# A nanobody against a NIPSNAP domain

The target is a NIPSNAP domain-containing protein from a Chloroflexota bacterium, and the sequence used here may represent just one domain of it.

Target sequence: MAIVHRRTFFGKPGEGDKIIALLKQGEKLFIKFGMKYKARILSDYNSGRTDRIIWEWEVSSLGQLDADMEKAMKDPKAGAEFGAWFGKLTPLITHAEVDNLAVK

Starting nanobody (VHH): QVQLQESGGGLVQAGGSLRLSCAASAADIRIFAMGWYRQAPGKERAAAAAASWDGTTKAADSVKGRFTISRDNAKNTVYLQMNSLKPEDTAVYYCAAKYWFATEYRYWGQGTQVTVSS

A model of the two together, with the target as the first chain:
């Protein structure tokens, strides 16, 4: 069974495009540190949820996602680079949400 | 691997306050979601409060308005401010962490006892 791990970023007014650009950089960081998944970045299309940006990964299990995260973070450069990336993202959003969705 | 050490528990009168601390070592807490859990005698461990990586916080309904989680990234420490304490808050309180993209809390402190007397 595949699981979609979804992160929804609620952008401050007008920040949606900057958030998209940062999430593309975040995907490169995932790959750099060995976390390569089937992923996509989604933005609003005519539903009035401007600056709400969704980032999804398809994983085989939540346990594998957690194990991959643990392995990546053994490299101290991963903590530093993700920390810097977070510092750029957090001023652009009001909050974020997580959903785990089963693929039927 | 991040290691967590709680402190600040003890005996307090109902209506009183305590501040719990969770010192983290071996990793920077900025890459973690942090939370406080509690386990009362004979009950399952339950969430009390959580702080997301983005700085937002949540508290369980049973403690909302009374408990506040905060973090001090410079000191690599997370706090739980507990006000208006009730005997029902008596429990072992645990600090917990998970990496930002992780789904389950994997790192736990040893716990600190909070006892609220009438």
């Amino acid at each position: 069974m595949a699981i979609v791990h979804r992160r929804t970023f609620f952008g401050k007014p007008g920040e949606g495009d900057k958030i998209i650009a940062l999430l593309k950089q975040g995907e490169k960081l995932f790959i750099k540190f060995g976390m390569k998944y089937k992923a996509r970045i989604l933005s609003d299309y005519n539903s009035g949820r401007t600056d709400r940006i969704i980032w999804e990964w398809e994983v085989s299990s939540l346990g594998q996602l957690d194990a991959d995260m643990e392995k990546a973070m053994k490299d101290p450069k991963a903590g530093a680079e993700f920390g810097a990336w977070f510092g750029k993202l957090t001023p652009l959003i009001t909050h974020a949400e997580v959903d785990n969705l089963a693929v039927k | 691997q991040v290691q967590l050490q709680e402190s600040g528990g003890g005996l307090v009168q109902a209506g009183g306050s305590l501040r719990l601390s969770c010192a983290a070592s071996a990793a920077d807490i900025r890459i973690f979601a942090m939370g406080w859990y509690r386990q009362a005698p004979g009950k399952e461990r339950a969430a009390a409060a959580a702080a997301s990586w983005d700085g937002t916080t949540k508290a369980a309904d049973s403690v909302k308005g009374r408990f506040t989680i905060s973090r001090d990234n410079a000191k690599n420490t997370v706090y739980l401010q507990m006000n208006s304490l009730k005997p029902e808050d008596t429990a072992v309180y645990y600090c917990a962490a998970k990496y930002w993209f992780a789904t389950e809390y994997r790192y736990w402190g040893q716990g600190t006892q909070v006892t609220v007397s009438s």

Residues are numbered sequentially along each chain, not by an antibody scheme. The site lies where the target's helices meet its strands. The helices supply F30, the stretch from D66 to K74 and the stretch from G79 to T90. The strands supply H5, R7, F9, W55, W57 and residues T94 to V98.

All structures and binding outcomes described here are in silico predictions, not measurements. Each mutant is made from the best design so far, called the template, and is compared with it. Edits are always in the binder.

## CDR2 and the CDR3 loop

The first mutant carries W53L in CDR2, and predicted binding is essentially unchanged. Binder W53 lies against target F9, F86, L89, T90 and I93, whereas leucine keeps only F86. The contacts do not explain why losing so much nonpolar packing costs so little. The starting design remains the template.

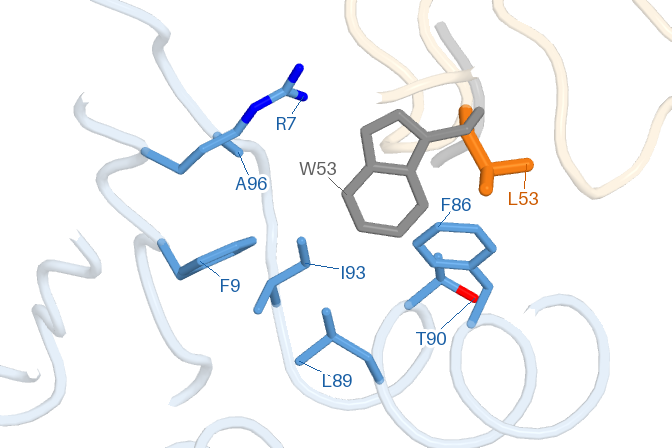
The W53L edit near target F9, F86, L89, T90 and I93, with the old side chain in gray, the new one in orange and target residues in blue. These views use one predicted model apiece and draw its polar contacts as dashes; the text follows the consensus of the predictions, so the two can differ.

Y99F and A102S, made together in CDR3, improve predicted binding. Phenylalanine keeps the tyrosine's contacts with target M69, E70 and M73. Alanine 102 only grazes target R7, D66 and M69, while serine adds a hydroxyl that hydrogen bonds to D66. The neighboring binder rings, W100 and F101, also exchange some partners. The new bond may help, but neither edit is tested alone. Both enter the template.

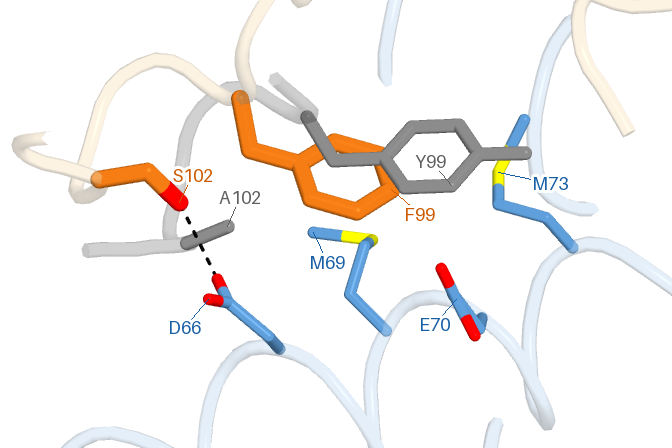
Y99F and A102S beside target D66, M69, E70 and M73.

With S52G in CDR2, predicted binding stays about level. Neither serine nor glycine makes lasting contact with the target, which probably explains the tolerance, although binder W100 does lose touch with target W55. The edit is not kept.

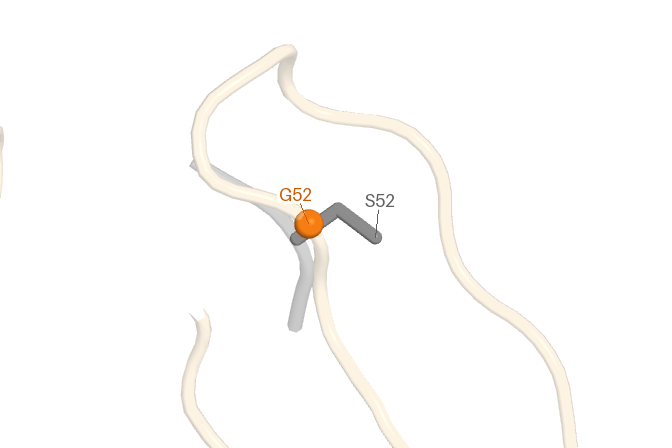
The S52G edit, with no target residue near enough to be drawn.

## CDR1 and CDR3 along the helices

The pair R30V and Y107K is strongly disfavored by the calculation. In the template, binder R30 in CDR1 rests on target G83 and hydrogen bonds to its backbone, while Y107 in CDR3 lies against target E70 and hydrogen bonds to it. Valine has no side-chain donor, and lysine, though opposite in charge to E70, lacks the ring. The mutant cannot be placed reliably on the target, and either edit could be responsible.

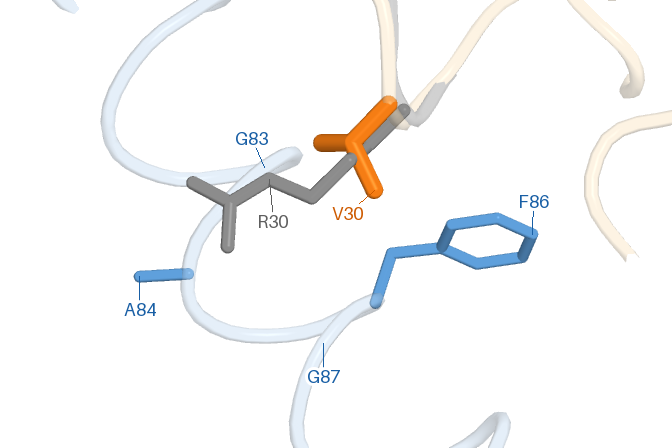
R30V near target G83, A84, F86 and G87.

I31S, in CDR1, is predicted to weaken binding. Isoleucine reaches target M73, F82 and F86, but the small, polar serine touches only F86. In this template the lost nonpolar contact is a plausible cost, and isoleucine stays.

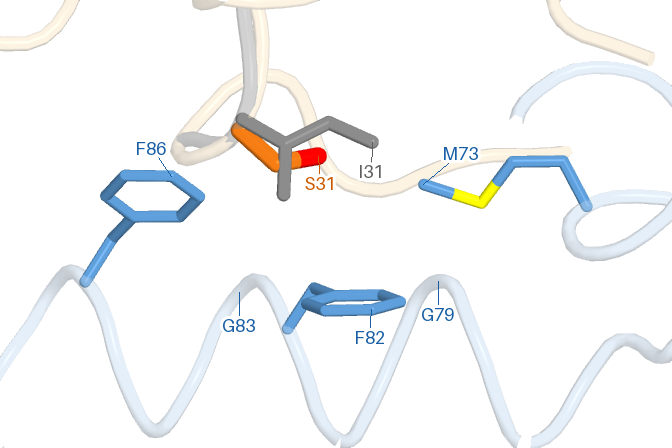
I31S beside target M73, G79, F82, G83 and F86.

Predicted binding is reduced by F99I. The phenylalanine ring lies across target M69, E70 and M73, and with isoleucine the complex is too uncertain for contacts to be assigned. Both side chains are hydrophobic, so shape may be the issue: a short, branched group is a poor copy of a flat ring.

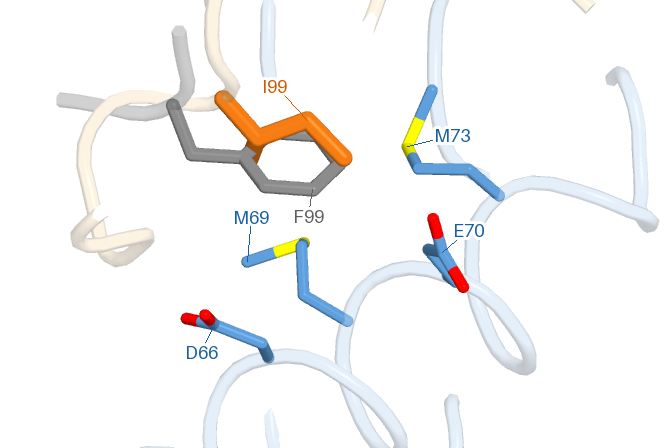
F99I near target D66, M69, E70 and M73.

Combining R30Q with F99W also reduces predicted binding. Glutamine loses the hydrogen bond to target G83 and merely brushes G83, F86 and G87. Tryptophan keeps target M69 and M73 and trades E70 for F82. Elsewhere, binder F101 gains target F30 and W57, but binder R106 loses its salt bridge to D66 and Y107 its hydrogen bond to E70. These polar losses may outweigh the added packing, though the two edits cannot be separated. The template still carries only Y99F and A102S.

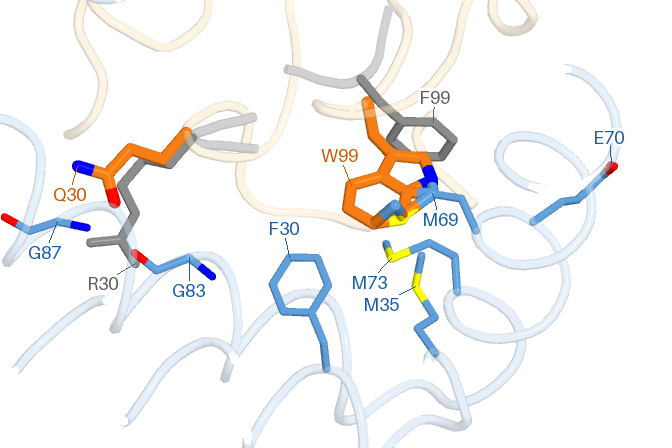
F99W and R30Q with target F30, M69, E70, M73, G83 and G87.

## CDR3 against the strands

F101D, in CDR3, is predicted to strengthen binding greatly. Phenylalanine sits against target H5, M35, L65 and M69. Aspartate instead forms a salt bridge with target R7, hydrogen bonds to H5 and touches V98. The likely lesson is that polar groups within a largely hydrophobic site can be better served by a charged partner than by another ring.

The surrounding loop adjusts too. Binder F99 leaves target E70 and gains F30 and F82, and T103 gains a backbone hydrogen bond to D66, while S102 and R106 lose their bonds to that aspartate. F101D joins the template.

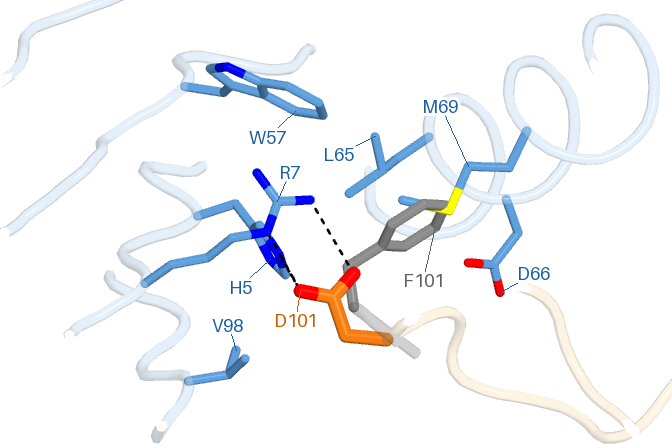
F101D among target H5, R7, W57, L65, M69 and V98.

Next door, W100F sharply reduces predicted binding. The tryptophan spans target R7, F30, W55, W57, M69 and F86, linking the strands with the helices. With phenylalanine, no dependable binding arrangement emerges. Since this is a single edit, it suggests that aromatic character is not enough and that the pocket needs the larger indole ring.

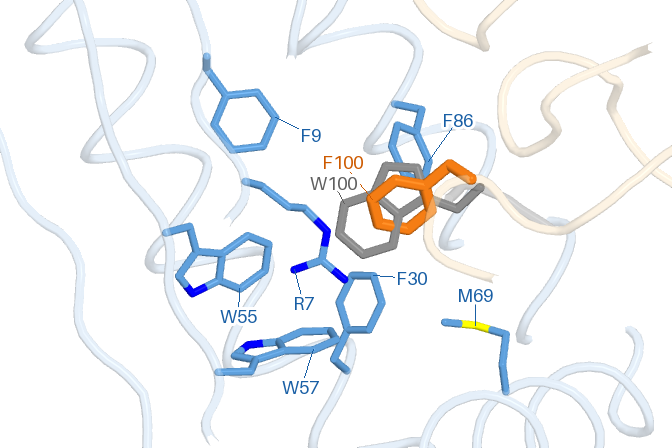
W100F surrounded by target R7, F9, F30, W55, W57, M69 and F86.

A mutant with both R30W and W100Y is heavily disfavored by the calculation. It replaces the arginine that hydrogen bonds to target G83 and puts a smaller ring in the tryptophan pocket, and its position on the target is again unresolved. The result agrees with W100F, but R30W may contribute. Neither edit is kept.

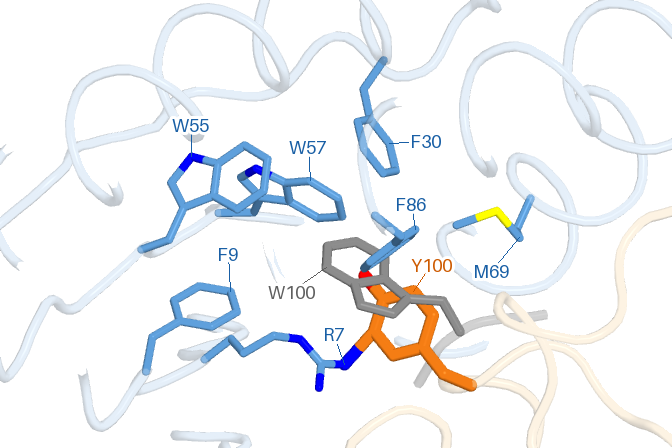
W100Y with target R7, F9, F30, W55, W57, M69 and F86.

## CDR1 and the flanks of CDR3

R30N on its own is predicted to weaken binding. Asparagine still hydrogen bonds to the backbone of target G83 and also rests against that residue, but the nanobody settles differently. Binder W100 gains target F9, A96 and V98, while I31 loses M73 and W53 loses F9 and L89. The hydrogen bond alone is apparently insufficient. Arginine's length may let it form that bond without displacing the other loops.

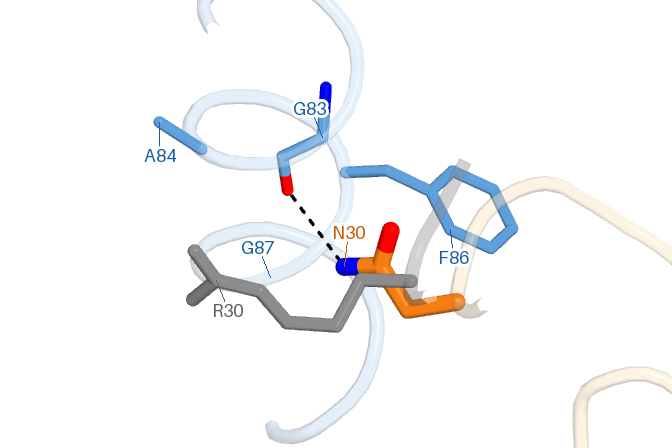
R30N next to target G83, A84, F86 and G87.

Predicted binding is greatly reduced when F99Y accompanies S102G. Phenylalanine 99 by now touches target F30, M69, M73, F82 and F86, whereas tyrosine returns to M69, E70 and M73, away from the aromatic residues. Position 102 makes only faint contact as either serine or glycine. Binder R106 regains its salt bridge to target D66, but D101 loses V98. The tyrosine hydroxyl may suit the nonpolar cluster poorly, or glycine may loosen the loop. The template retains F99 and S102.

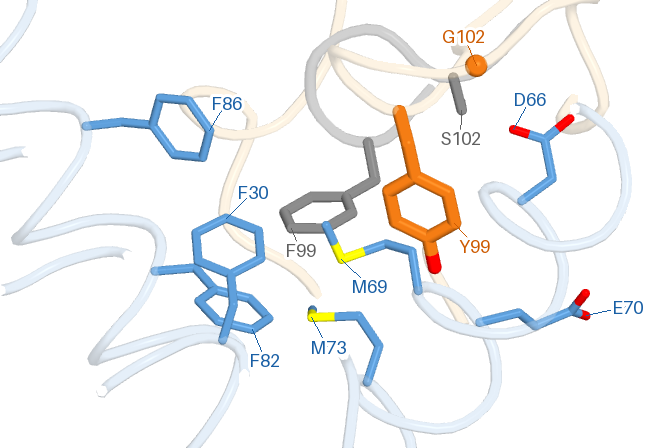
F99Y and S102G near target F30, D66, M69, E70, M73, F82 and F86.

For I31V with R106Y, the prediction is much weaker binding. Valine keeps target F82 and F86 but no longer reaches M73. In CDR3, tyrosine gives up arginine's salt bridge to target E70, lying against that residue and hydrogen bonding to the backbone of D66 instead. Binder D28 and F32 gain target G83 and M73 respectively, and W100 loses W57. Removing a positive charge beside an acidic helix could be costly, but R106Y is not tested alone.

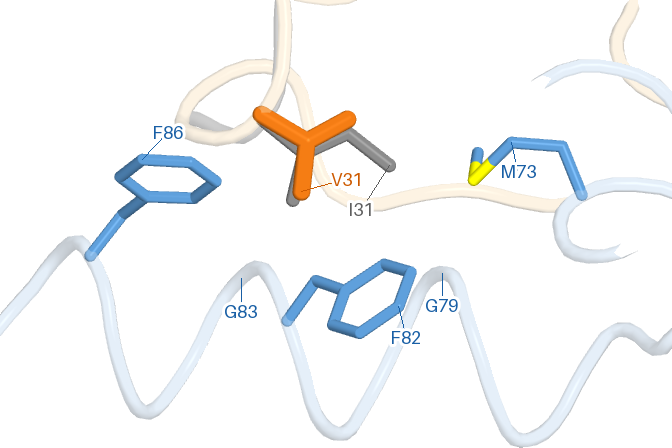
I31V alongside target M73, G79, F82, G83 and F86.

I31P improves predicted binding. Proline keeps target F82 and F86 and exchanges M73 for G83, while binder F32 takes over M73 and D28 also meets G83. Its compact ring may fit closely where glycine leaves the helix surface open, and it may steady CDR1. The same D28 and F32 contacts appear in the preceding mutant, so they do not ensure a gain. P31 is carried into the template.

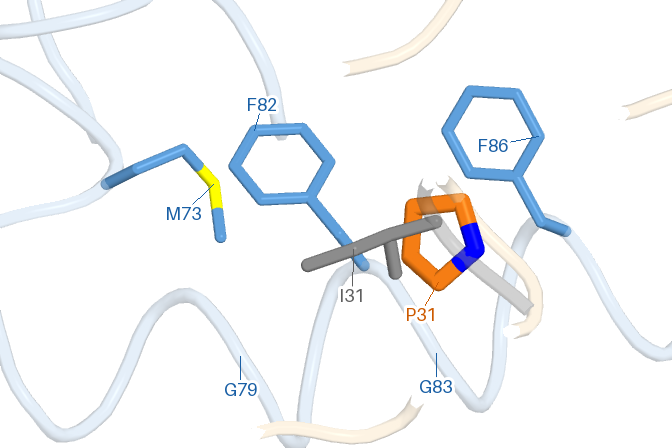
I31P against target M73, G79, F82, G83 and F86.

R30G together with S102R is strongly disfavored by the calculation. Glycine loses arginine's hydrogen bond to target G83 and its contact with G87, leaving a slight touch on F86. The new arginine at 102 forms a salt bridge with target D66 and meets L65, but the nanobody moves. As with R30N, binder W53 loses target F9 and L89 while W100 gains F9 and A96, and here P31 also loses F82. The resemblance points toward the loss of R30, although the bulk added at 102 may matter as well.

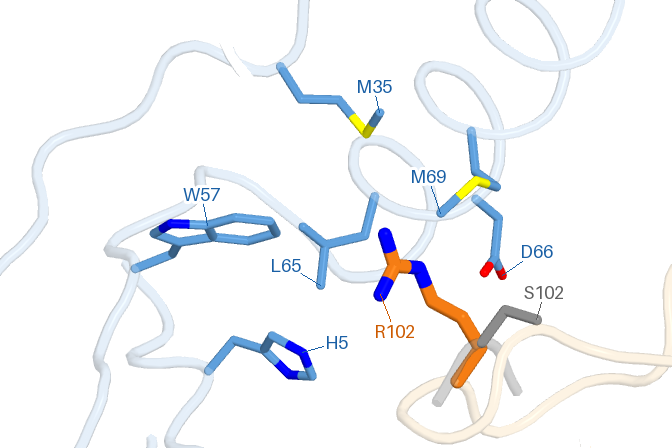
S102R near target H5, M35, W57, L65, D66 and M69.

## The CDR3 tip and position 31

The edits W100Y and D101Q together cause a large drop in predicted binding. Tyrosine keeps target R7 and F86 but loses F30, W55, W57 and M69. Neutral glutamine still touches target H5, without aspartate's hydrogen bond there, its salt bridge to R7 or its contact with V98. Binder F99 also loses target F86. Both the packing and the charge pairing suffer, and their shares of the loss are unknown.

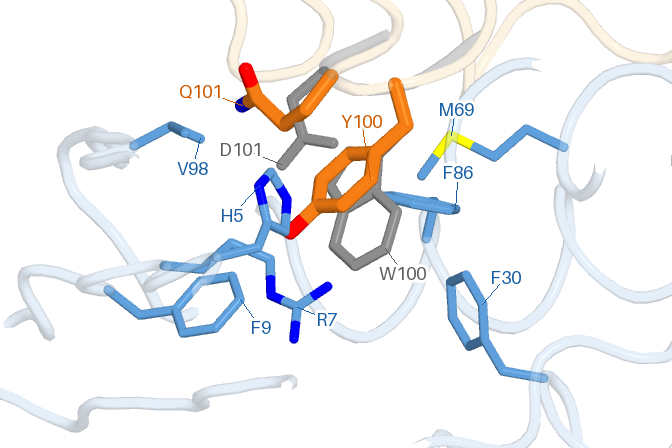
W100Y and D101Q with target H5, R7, F9, F30, M69, F86 and V98.

P31T is predicted to weaken binding. Threonine keeps target F82 and F86 but not G83, and binder D101 gains some packing against target R7. The branched side chain may fit this spot less well than proline, which stays in the template.

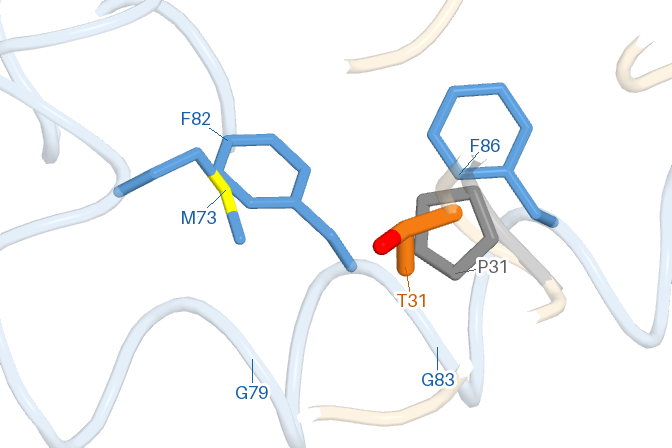
P31T beside target M73, G79, F82, G83 and F86.

P31S leaves predicted binding about the same. Serine touches the same target residues as threonine, F82 and F86, and binder D101 loses its hydrogen bond to target H5. The contacts do not explain why serine fares better than threonine, but the result shows that neither proline's rigidity nor its G83 contact is essential in the model. Serine is disfavored at this position in an earlier template, so its effect seems to depend on the rest of the interface. Proline is retained.

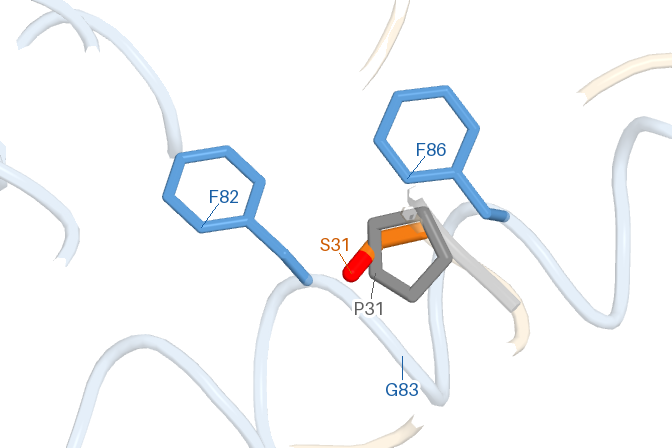
P31S near target F82, G83 and F86.

## What this target wants from a binder

The best design carries I31P, Y99F, F101D and A102S, and its modelled interface is confident. Its predicted binding is greatly improved over that of the starting nanobody.

Final sequence: QVQLQESGGGLVQAGGSLRLSCAASAADIRPFAMGWYRQAPGKERAAAAAASWDGTTKAADSVKGRFTISRDNAKNTVYLQMNSLKPEDTAVYYCAAKFWDSTEYRYWGQGTQVTVSS

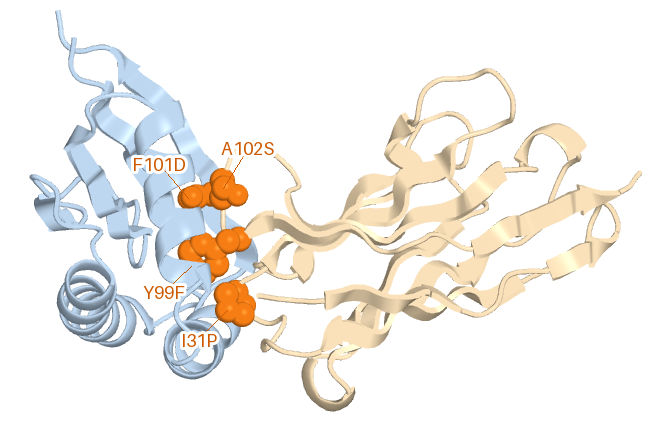
The whole final complex, with the target in pale blue, the binder in pale orange and side chains that differ from the start as orange spheres.

The predictions favor an interface centered on binder positions 99 to 101. Position 99 suits phenylalanine, set among target F30, M69, M73, F82 and F86. Position 100 calls for tryptophan, reaching from target W55 and W57 to the helices. Position 101 favors aspartate paired with target R7 and H5, the edit that gives the largest predicted gain.

In CDR1, the calculation prefers arginine at 30, bonded to the backbone of target G83, and a compact residue at 31 against F82 and F86, with proline and serine about equal. Along the acidic helix, binder T103 hydrogen bonds to target D66. Keeping S102, R106 and Y107 is prudent, although each is changed only alongside another edit. CDR2 appears more tolerant, accepting glycine at 52 or leucine at 53, while the role of binder D54 against target H95 and A96 is untested.

The predictions argue against a smaller ring at 100, loss of the acid at 101, isoleucine at 99, threonine at 31 and replacement of R30. They also caution against judging an edit by one attractive contact, since a new salt bridge or a preserved hydrogen bond can come with lost packing elsewhere.